A phenylalanine sits in a loop of the L-shaped tail fiber protein from an unclassified Yonginvirus, at a site that mixes aromatic rings with polar side chains and accessible backbone. This protein is our target, and the binder is a nanobody. Every structure and binding outcome here is computed rather than measured.

Target sequence: MSILQHSKGATFNYVFDIPDTIGNGFFRKWKATAQIRKANNNLPSGMIAQLQCYWTNESTTKQLVLSHDLTDNWPVGLAEFDVLFESVDGQSMRSSIMPVQIVRGVTQR

Starting nanobody: EVQLVESGGGLVQPGGSLRLSCAASGVISSDDLAGWFRQAPGKGREFVATHARFGGRGRTNYADSVKGRFTISRDNAGNSVYLQMNSLRAEDTAVYYCLFVPLRGLLSPDLKEYWGQGTQVTVSS

The two are predicted to dock like this:
């Protein structure tokens, strides 16, 4: 069992790989959105950030990059994120929930 | 559980045609991806063609190397997928594997993939 770690204050960056059987353009023209939240918290106060989402190659839709530049104010503790994919005709799919442990940084600016 | 039976492989001369069939038995999701991958000797498994069934709509996708020569189709009633292969070339020689992937609104790294045992296609001059 492994849980992602993120040091608050660093750029958050995660590459979500679509399985090879699907990552052959399946998500072309789909909208991908992602949020990171305090674990098990769907209240507005649980929202940590809206993540940027973009494909490294929009033709293959194989690798989706999730990122957020400013994480200095992220709360230490267990958080989680997922991806919501929405098609132009109103269909949706979700990734698995990805847990992440947010930890403090030691080196200060 | 889903069981897949492929058929239609064989030996054919360049320029010839074959039709591969894959019949799925068992319960398959109403939304799924079905298709064909192939593996030539000493090479990795490569994408050939898929047909995604999602929200009642079909979407096909083909590898560049087979576009215009291969056609994927499905029998909605029988849970079967077919690959019509025309204008065959020596480089199409491979074991062809059918694939079914249920897509019931959840995408994860442990997505369940059902593979056939493969059918040999040999294109020999």
């Amino acid at each position: 069992m492994s849980i992602l770690q993120h040091s608050k204050g660093a750029t958050f960056n995660y590459v979500f790989d679509i399985p090879d059987t699907i990552g052959n353009g399946f998500f072309r023209k789909w909208k991908a959105t992602a949020q990171i939240r305090k674990a098990n918290n769907n209240l507005p106060s649980g929202m940590i950030a809206q993540l940027q989402c973009y494909w490294t190659n929009e033709s293959t839709t194989k690798q989706l990059v999730l990122s957020h530049d400013l994480t200095d104010n992220w709360p230490v503790g267990l958080a989680e994120f997922d991806v919501l994919f929405e098609s132009v005709d109103g269909q949706s799919m979700r990734s698995s929930i990805m847990p992440v442990q947010i930890v403090r940084g030691v080196t200060q600016r | 559980e889903v069981q897949l039976v492929e058929s239609g492989g064989g030996l054919v001369q360049p320029g010839g045609s074959l039709r591969l069939s894959c019949a799925a038995s068992g319960v398959i999701s109403s939304d799924d991806l079905a298709g064909w991958f192939r593996q030539a000797p000493g090479k990795g498994r490569e994408f050939v063609a898929t047909h995604a069934r999602f929200g009642g709509r079909g979407r096909t996708n083909y590898a560049d190397s087979v576009k215009g020569r291969f056609t994927i189709s499905r029998d909605n009633a029988g849970n079967s997928v077919y690959l019509q292969m025309n204008s065959l070339r020596a480089e199409d020689t491979a074991v062809y594997y059918c694939l079914f992937v249920p897509l019931r609104g959840l995408l994860s790294p442990d997505l369940k993939e059902y593979w056939g045992q493969g059918t040999q296609v040999t294109v020999s001059s």

Numbering is sequential along each chain, with no antibody scheme. That phenylalanine, the target's Phe26, initially meets the binder's Ala52 and Leu103. The binder's CDR2 loop reaches the target's Asp89 and Gln91, CDR3 hydrogen-bonds to the backbone of its Arg94 and Ser96, and framework residues Phe37 and Trp115 rest against its Thr21. Each trial modifies the best design so far, the incumbent.

Predicted binding after Gly105Asn, in CDR3, is worse than that of the starting design. The glycine pairs its backbone with that of the target's Arg94, while the variant cannot be placed reliably. The loop may need glycine's flexibility.

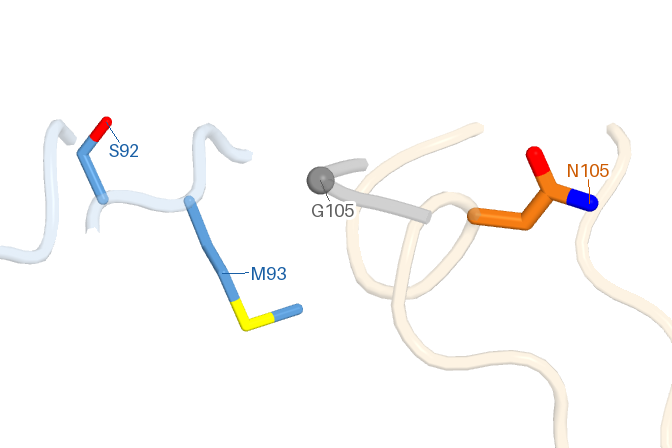
Gly105Asn laid onto the earlier pose, with the old residue gray, the new one orange and the target's Ser92 and Met93 blue. These views use one predicted model apiece and draw its polar contacts as dashes; the text goes by what most predictions agree on, which may be fewer bonds.

The Phe54Val variant roughly keeps its predicted affinity, and the incumbent stays. This CDR2 swap loses the target's Trp30 but retains Gln91 and Met93, adding a hydrogen bond from its own backbone to Gln91. The binder's Arg59 now leans on Trp30, perhaps compensating.

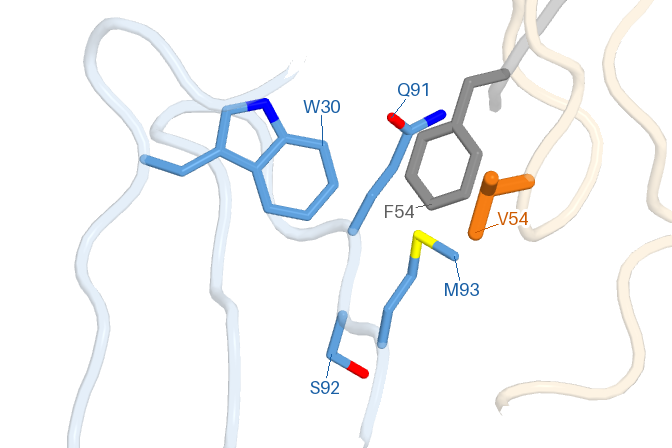
Phe54Val with the target's Trp30, Gln91 and Met93.

With Leu99Val, in CDR3, the binder is a stronger predicted hit and becomes the incumbent. Leucine presses against the target's Thr21, whereas valine only grazes it. The shorter side chain may let its neighbors settle, since the binder's Val101 now reaches Thr21 and its Leu33 meets the target's Ile22. In this model, the binder's Leu106 also takes over the backbone pairing with Arg94 and Ser96.

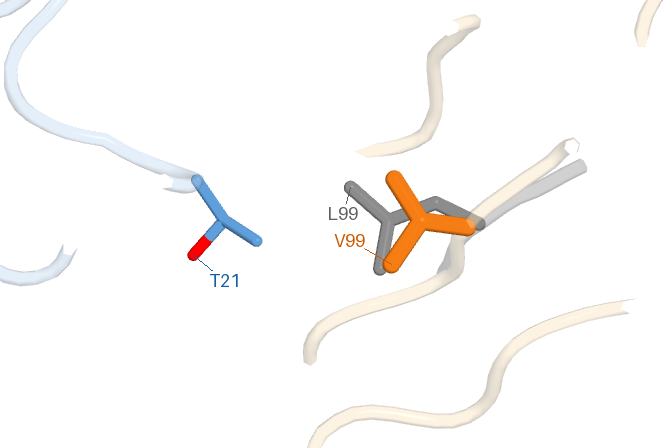
Leu99Val beside the target's Thr21.

If Gly105Tyr/Leu106Ile/Leu107Gln were adopted in CDR3, binding would probably be compromised. Tyrosine hardly reaches the target's Ser96, and isoleucine still meets its Phe27 and Phe85. Glutamine gives up leucine's contacts with the target's Ile18, Pro19 and Ser95. A polar amide may suit this largely greasy patch poorly, though no swap is isolated.

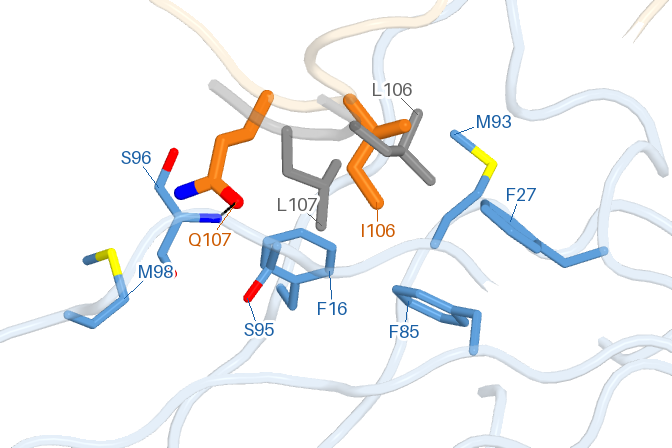
Leu106Ile and Leu107Gln with the target's Phe16, Phe27, Phe85 and Ser96.

Leu107Tyr leaves the modelled hold on the target looser. Leucine lies against the target's Phe16, Ile18, Pro19 and Ser95, and tyrosine keeps only Ser95, also losing the hydrogen bond to Ser96. The rigid ring is probably too bulky here.

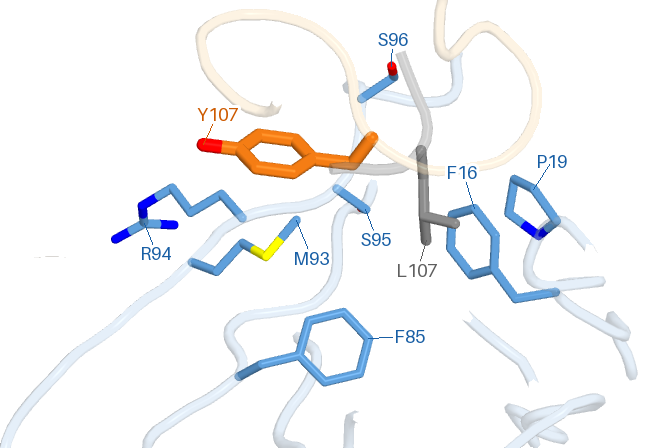
Leu107Tyr with the target's Phe16, Pro19 and Ser95.

Computed binding after Leu106Phe/Leu107Gln/Ser108Asp is far worse than the incumbent's, with no dependable pose. The serine only skims the target's Ser96, but the leucines supply both nonpolar packing and backbone hydrogen bonds. Replacing them together may unseat CDR3.

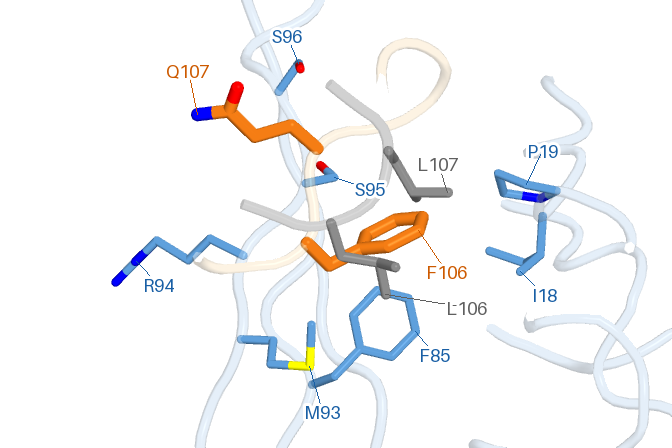
Leu106Phe and Leu107Gln with the target's Ile18, Phe85 and Ser96.

The Phe54Asn variant loses predicted affinity. In this incumbent, phenylalanine covers the target's Gln91, Ser92 and Met93, while asparagine touches only Gln91 and lacks the backbone hydrogen bond to it. Since valine was tolerated earlier, nonpolar character seems to matter more than the ring.

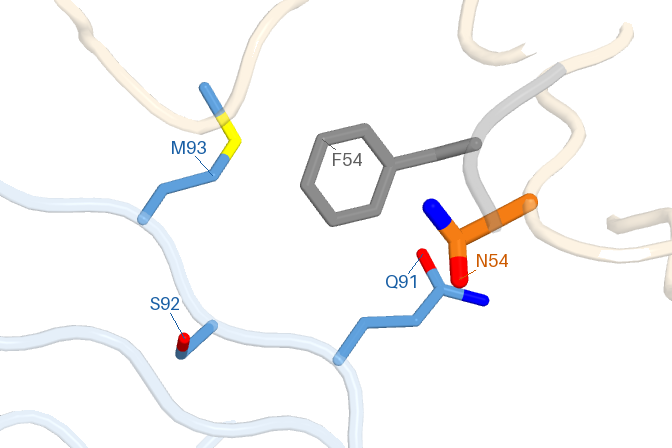
Phe54Asn with the target's Gln91, Ser92 and Met93.

With Arg59Tyr, in CDR2, the binder is a comparable hit in the prediction, and the incumbent keeps its arginine. A salt bridge to the target's Asp89 and a hydrogen bond to its Gln91 give way to a hydrogen bond to Asp89. The positive charge appears dispensable.

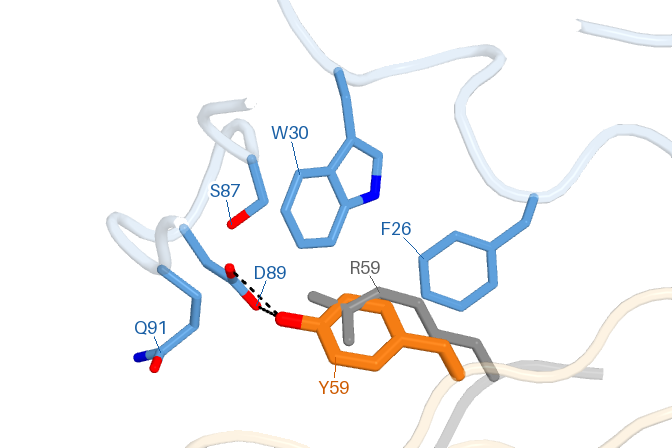
Arg59Tyr with the target's Phe26, Trp30, Asp89 and Gln91.

If Val99Gln were made, binding would probably suffer. Glutamine rests on the target's Thr21 and hydrogen-bonds to it, a closer engagement than valine's. Yet despite some gains nearby, the binder's Val101 loses Thr21 and its Leu103 loses the target's Phe26. Like leucine, glutamine may crowd this spot.

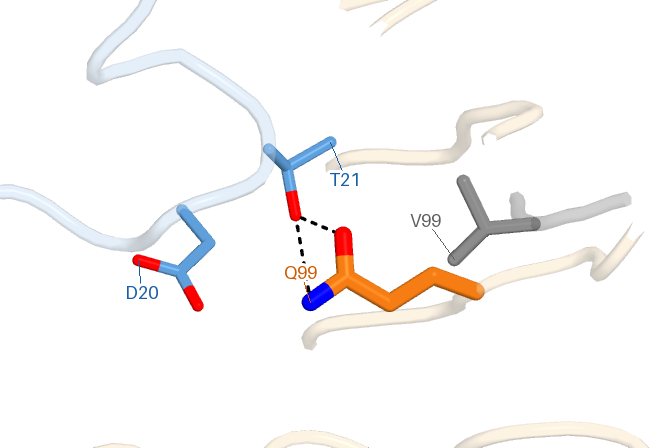
Val99Gln beside the target's Asp20 and Thr21.

Phe54Ile/Leu107Pro/Leu111Ile leaves the predicted grip looser. In CDR2, isoleucine trades the target's Ser92 and Met93 for Phe26 and Trp30. In CDR3, proline trades the target's Phe16 and Pro19 for Phe85, while the binder's residue 111 stays on Pro19. These mixed changes single out no culprit.

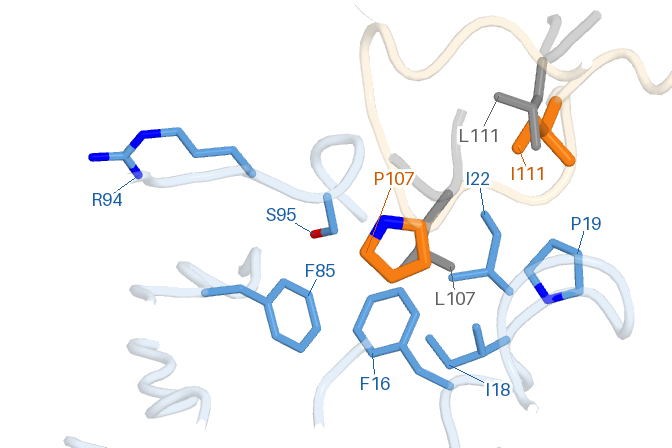
Leu107Pro and Leu111Ile with the target's Phe16, Ile18, Pro19 and Phe85.

Predicted binding after Gly55Gln is far better, making this the new incumbent. Glycine offers only a backbone hydrogen bond to the target's Gln91. Glutamine lies along that residue and hydrogen-bonds to both the backbone and side chain of the adjacent Ser92. The binder's Arg57 also gains hydrogen bonds to the target's Asp89 and Gln91. An amide that can both donate and accept plausibly fastens CDR2 to this polar strand.

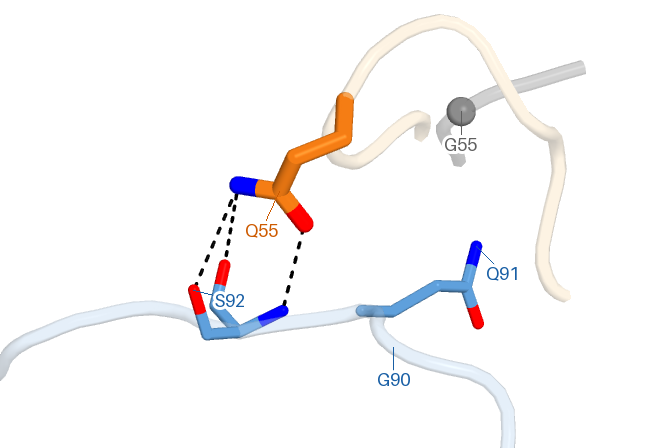
Gly55Gln with the target's Gly90, Gln91 and Ser92.

The Leu107Tyr variant of this new incumbent suffers a large loss of predicted affinity. Leucine now nestles among the target's Phe16, Val83, Ser95 and Met98, whereas tyrosine merely brushes Arg94. The disturbance reaches CDR2, where the binder's Gln55 loses its bond to the backbone of the target's Ser92.

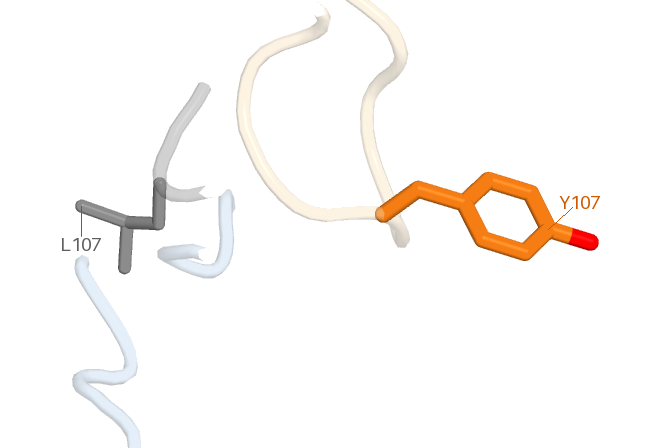
Leu107Tyr, with the old binder laid onto the new pose.

With Val99Leu/Leu107Met/Leu111Val, the binder is a far weaker predicted hit. The outgoing CDR3 residues touch the target's Thr21, the Phe16 patch and Pro19, respectively. All the replacements are nonpolar, so shape may be at issue, but the pose is too uncertain to tell.

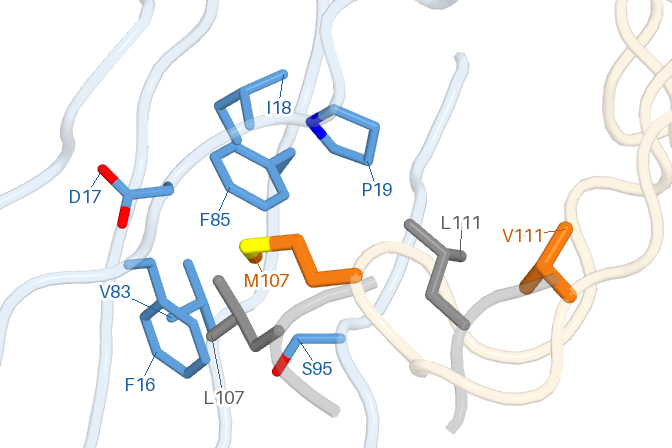
Leu107Met and Leu111Val with the target's Phe16, Pro19 and Val83.

If Leu33Tyr/Gly58Lys/Leu106Arg were made, across all three CDRs, binding would probably be severely compromised. No trustworthy pose emerges. In the incumbent, Leu33 meets the target's Phe26, Gly58 grazes its Gln91, and Leu106 sits among its Ile18, Phe27, Phe85 and Met93. Burying a charge in that cluster is a plausible cost, though the other swaps may contribute.

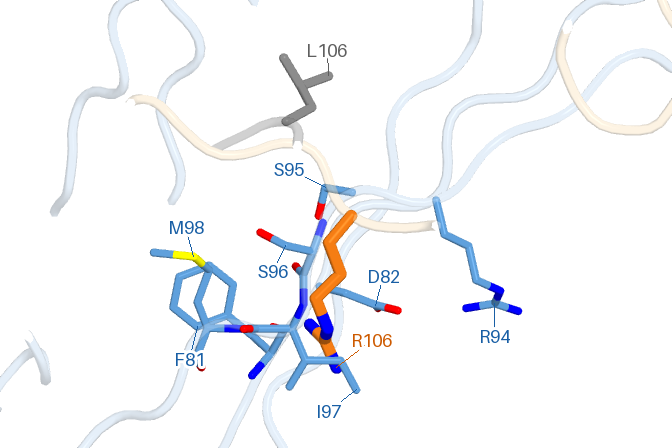
Leu106Arg laid onto the earlier pose, near the target's Arg94, Ser95 and Ser96.

Phe54Trp leaves the computed hold much looser. Phenylalanine spans the target's Phe26, Trp30, Gln91 and Met93. Tryptophan abandons the aromatic pair and hydrogen-bonds to the backbone of the target's Ser92, while the binder's Gln55 loses its bond to that serine's side chain. The larger ring seems to displace its CDR2 neighbors.

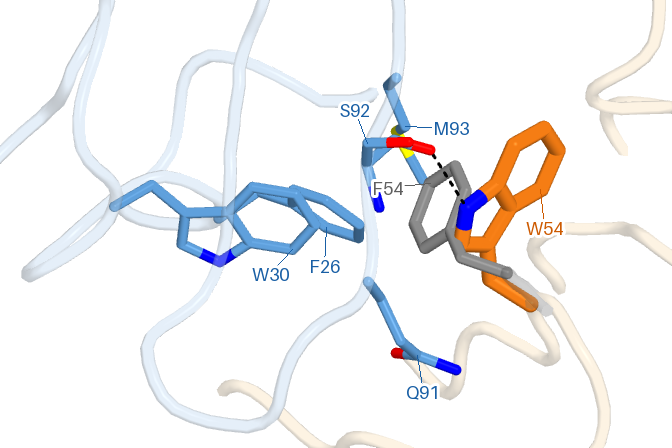
Phe54Trp with the target's Phe26, Trp30, Ser92 and Met93.

Predicted binding after Gly58Ala/Asp110Glu/Glu113Gln is better than the incumbent's, and all three swaps are kept. In CDR2, alanine just grazes the target's Gln91, as glycine does. In CDR3, Glu110 brushes the target's Met1 where aspartate has no steady partner, and Gln113 keeps the hydrogen bond to the target's Thr21 without the packing. The binder's Leu33 also picks up the target's Ile22. These small shifts do not clearly explain the gain.

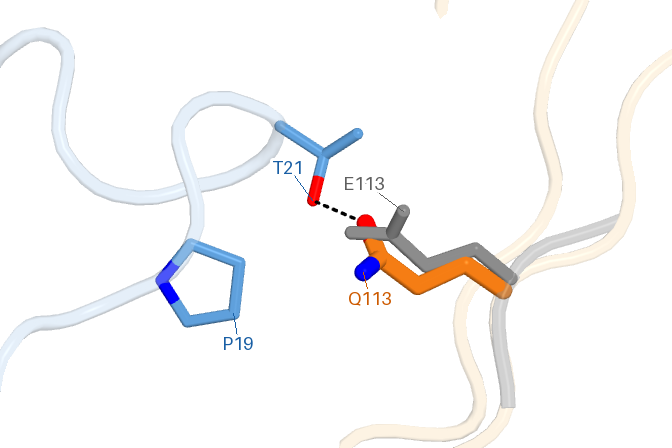
Glu113Gln with the target's Pro19 and Thr21.

The best design overall carries Gly55Gln/Gly58Ala/Leu99Val/Asp110Glu/Glu113Gln. It is predicted to bind far better than the start, with a confidently modelled interface.

Final nanobody: EVQLVESGGGLVQPGGSLRLSCAASGVISSDDLAGWFRQAPGKGREFVATHARFQGRARTNYADSVKGRFTISRDNAGNSVYLQMNSLRAEDTAVYYCVFVPLRGLLSPELKQYWGQGTQVTVSS

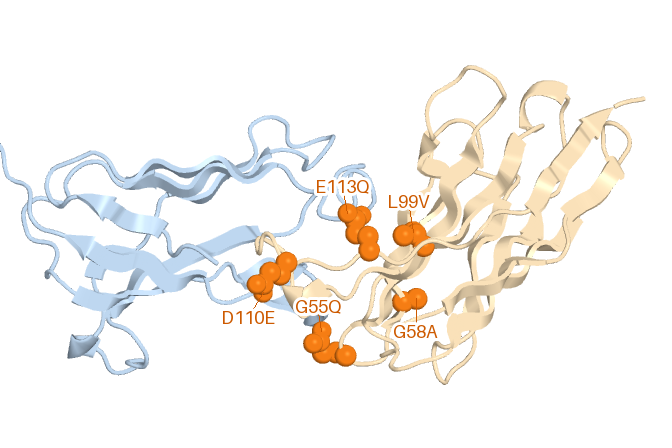
The final complex, with the target pale blue, the binder pale orange and side chains that differ from the start as orange spheres.

Against this target, the predictions favor a CDR3 whose Leu106 and Leu107 cover the target's nonpolar patch around Phe16, Phe27 and Phe85, while its backbone bonds to the target's Ser96. Beside the target's Thr21, they prefer a compact valine at binder position 99 to leucine or glutamine. In CDR2, they favor glutamine at 55 to hydrogen-bond with the target's Ser92, and a nonpolar side chain no larger than phenylalanine at 54, while 59 accepts arginine or tyrosine. Ala58, Glu110 and Gln113 are supported only as a set. On the binder, the models advise against asparagine at 54 or 105, tryptophan at 54, tyrosine at 107, and combinations that replace Leu106 or Leu107.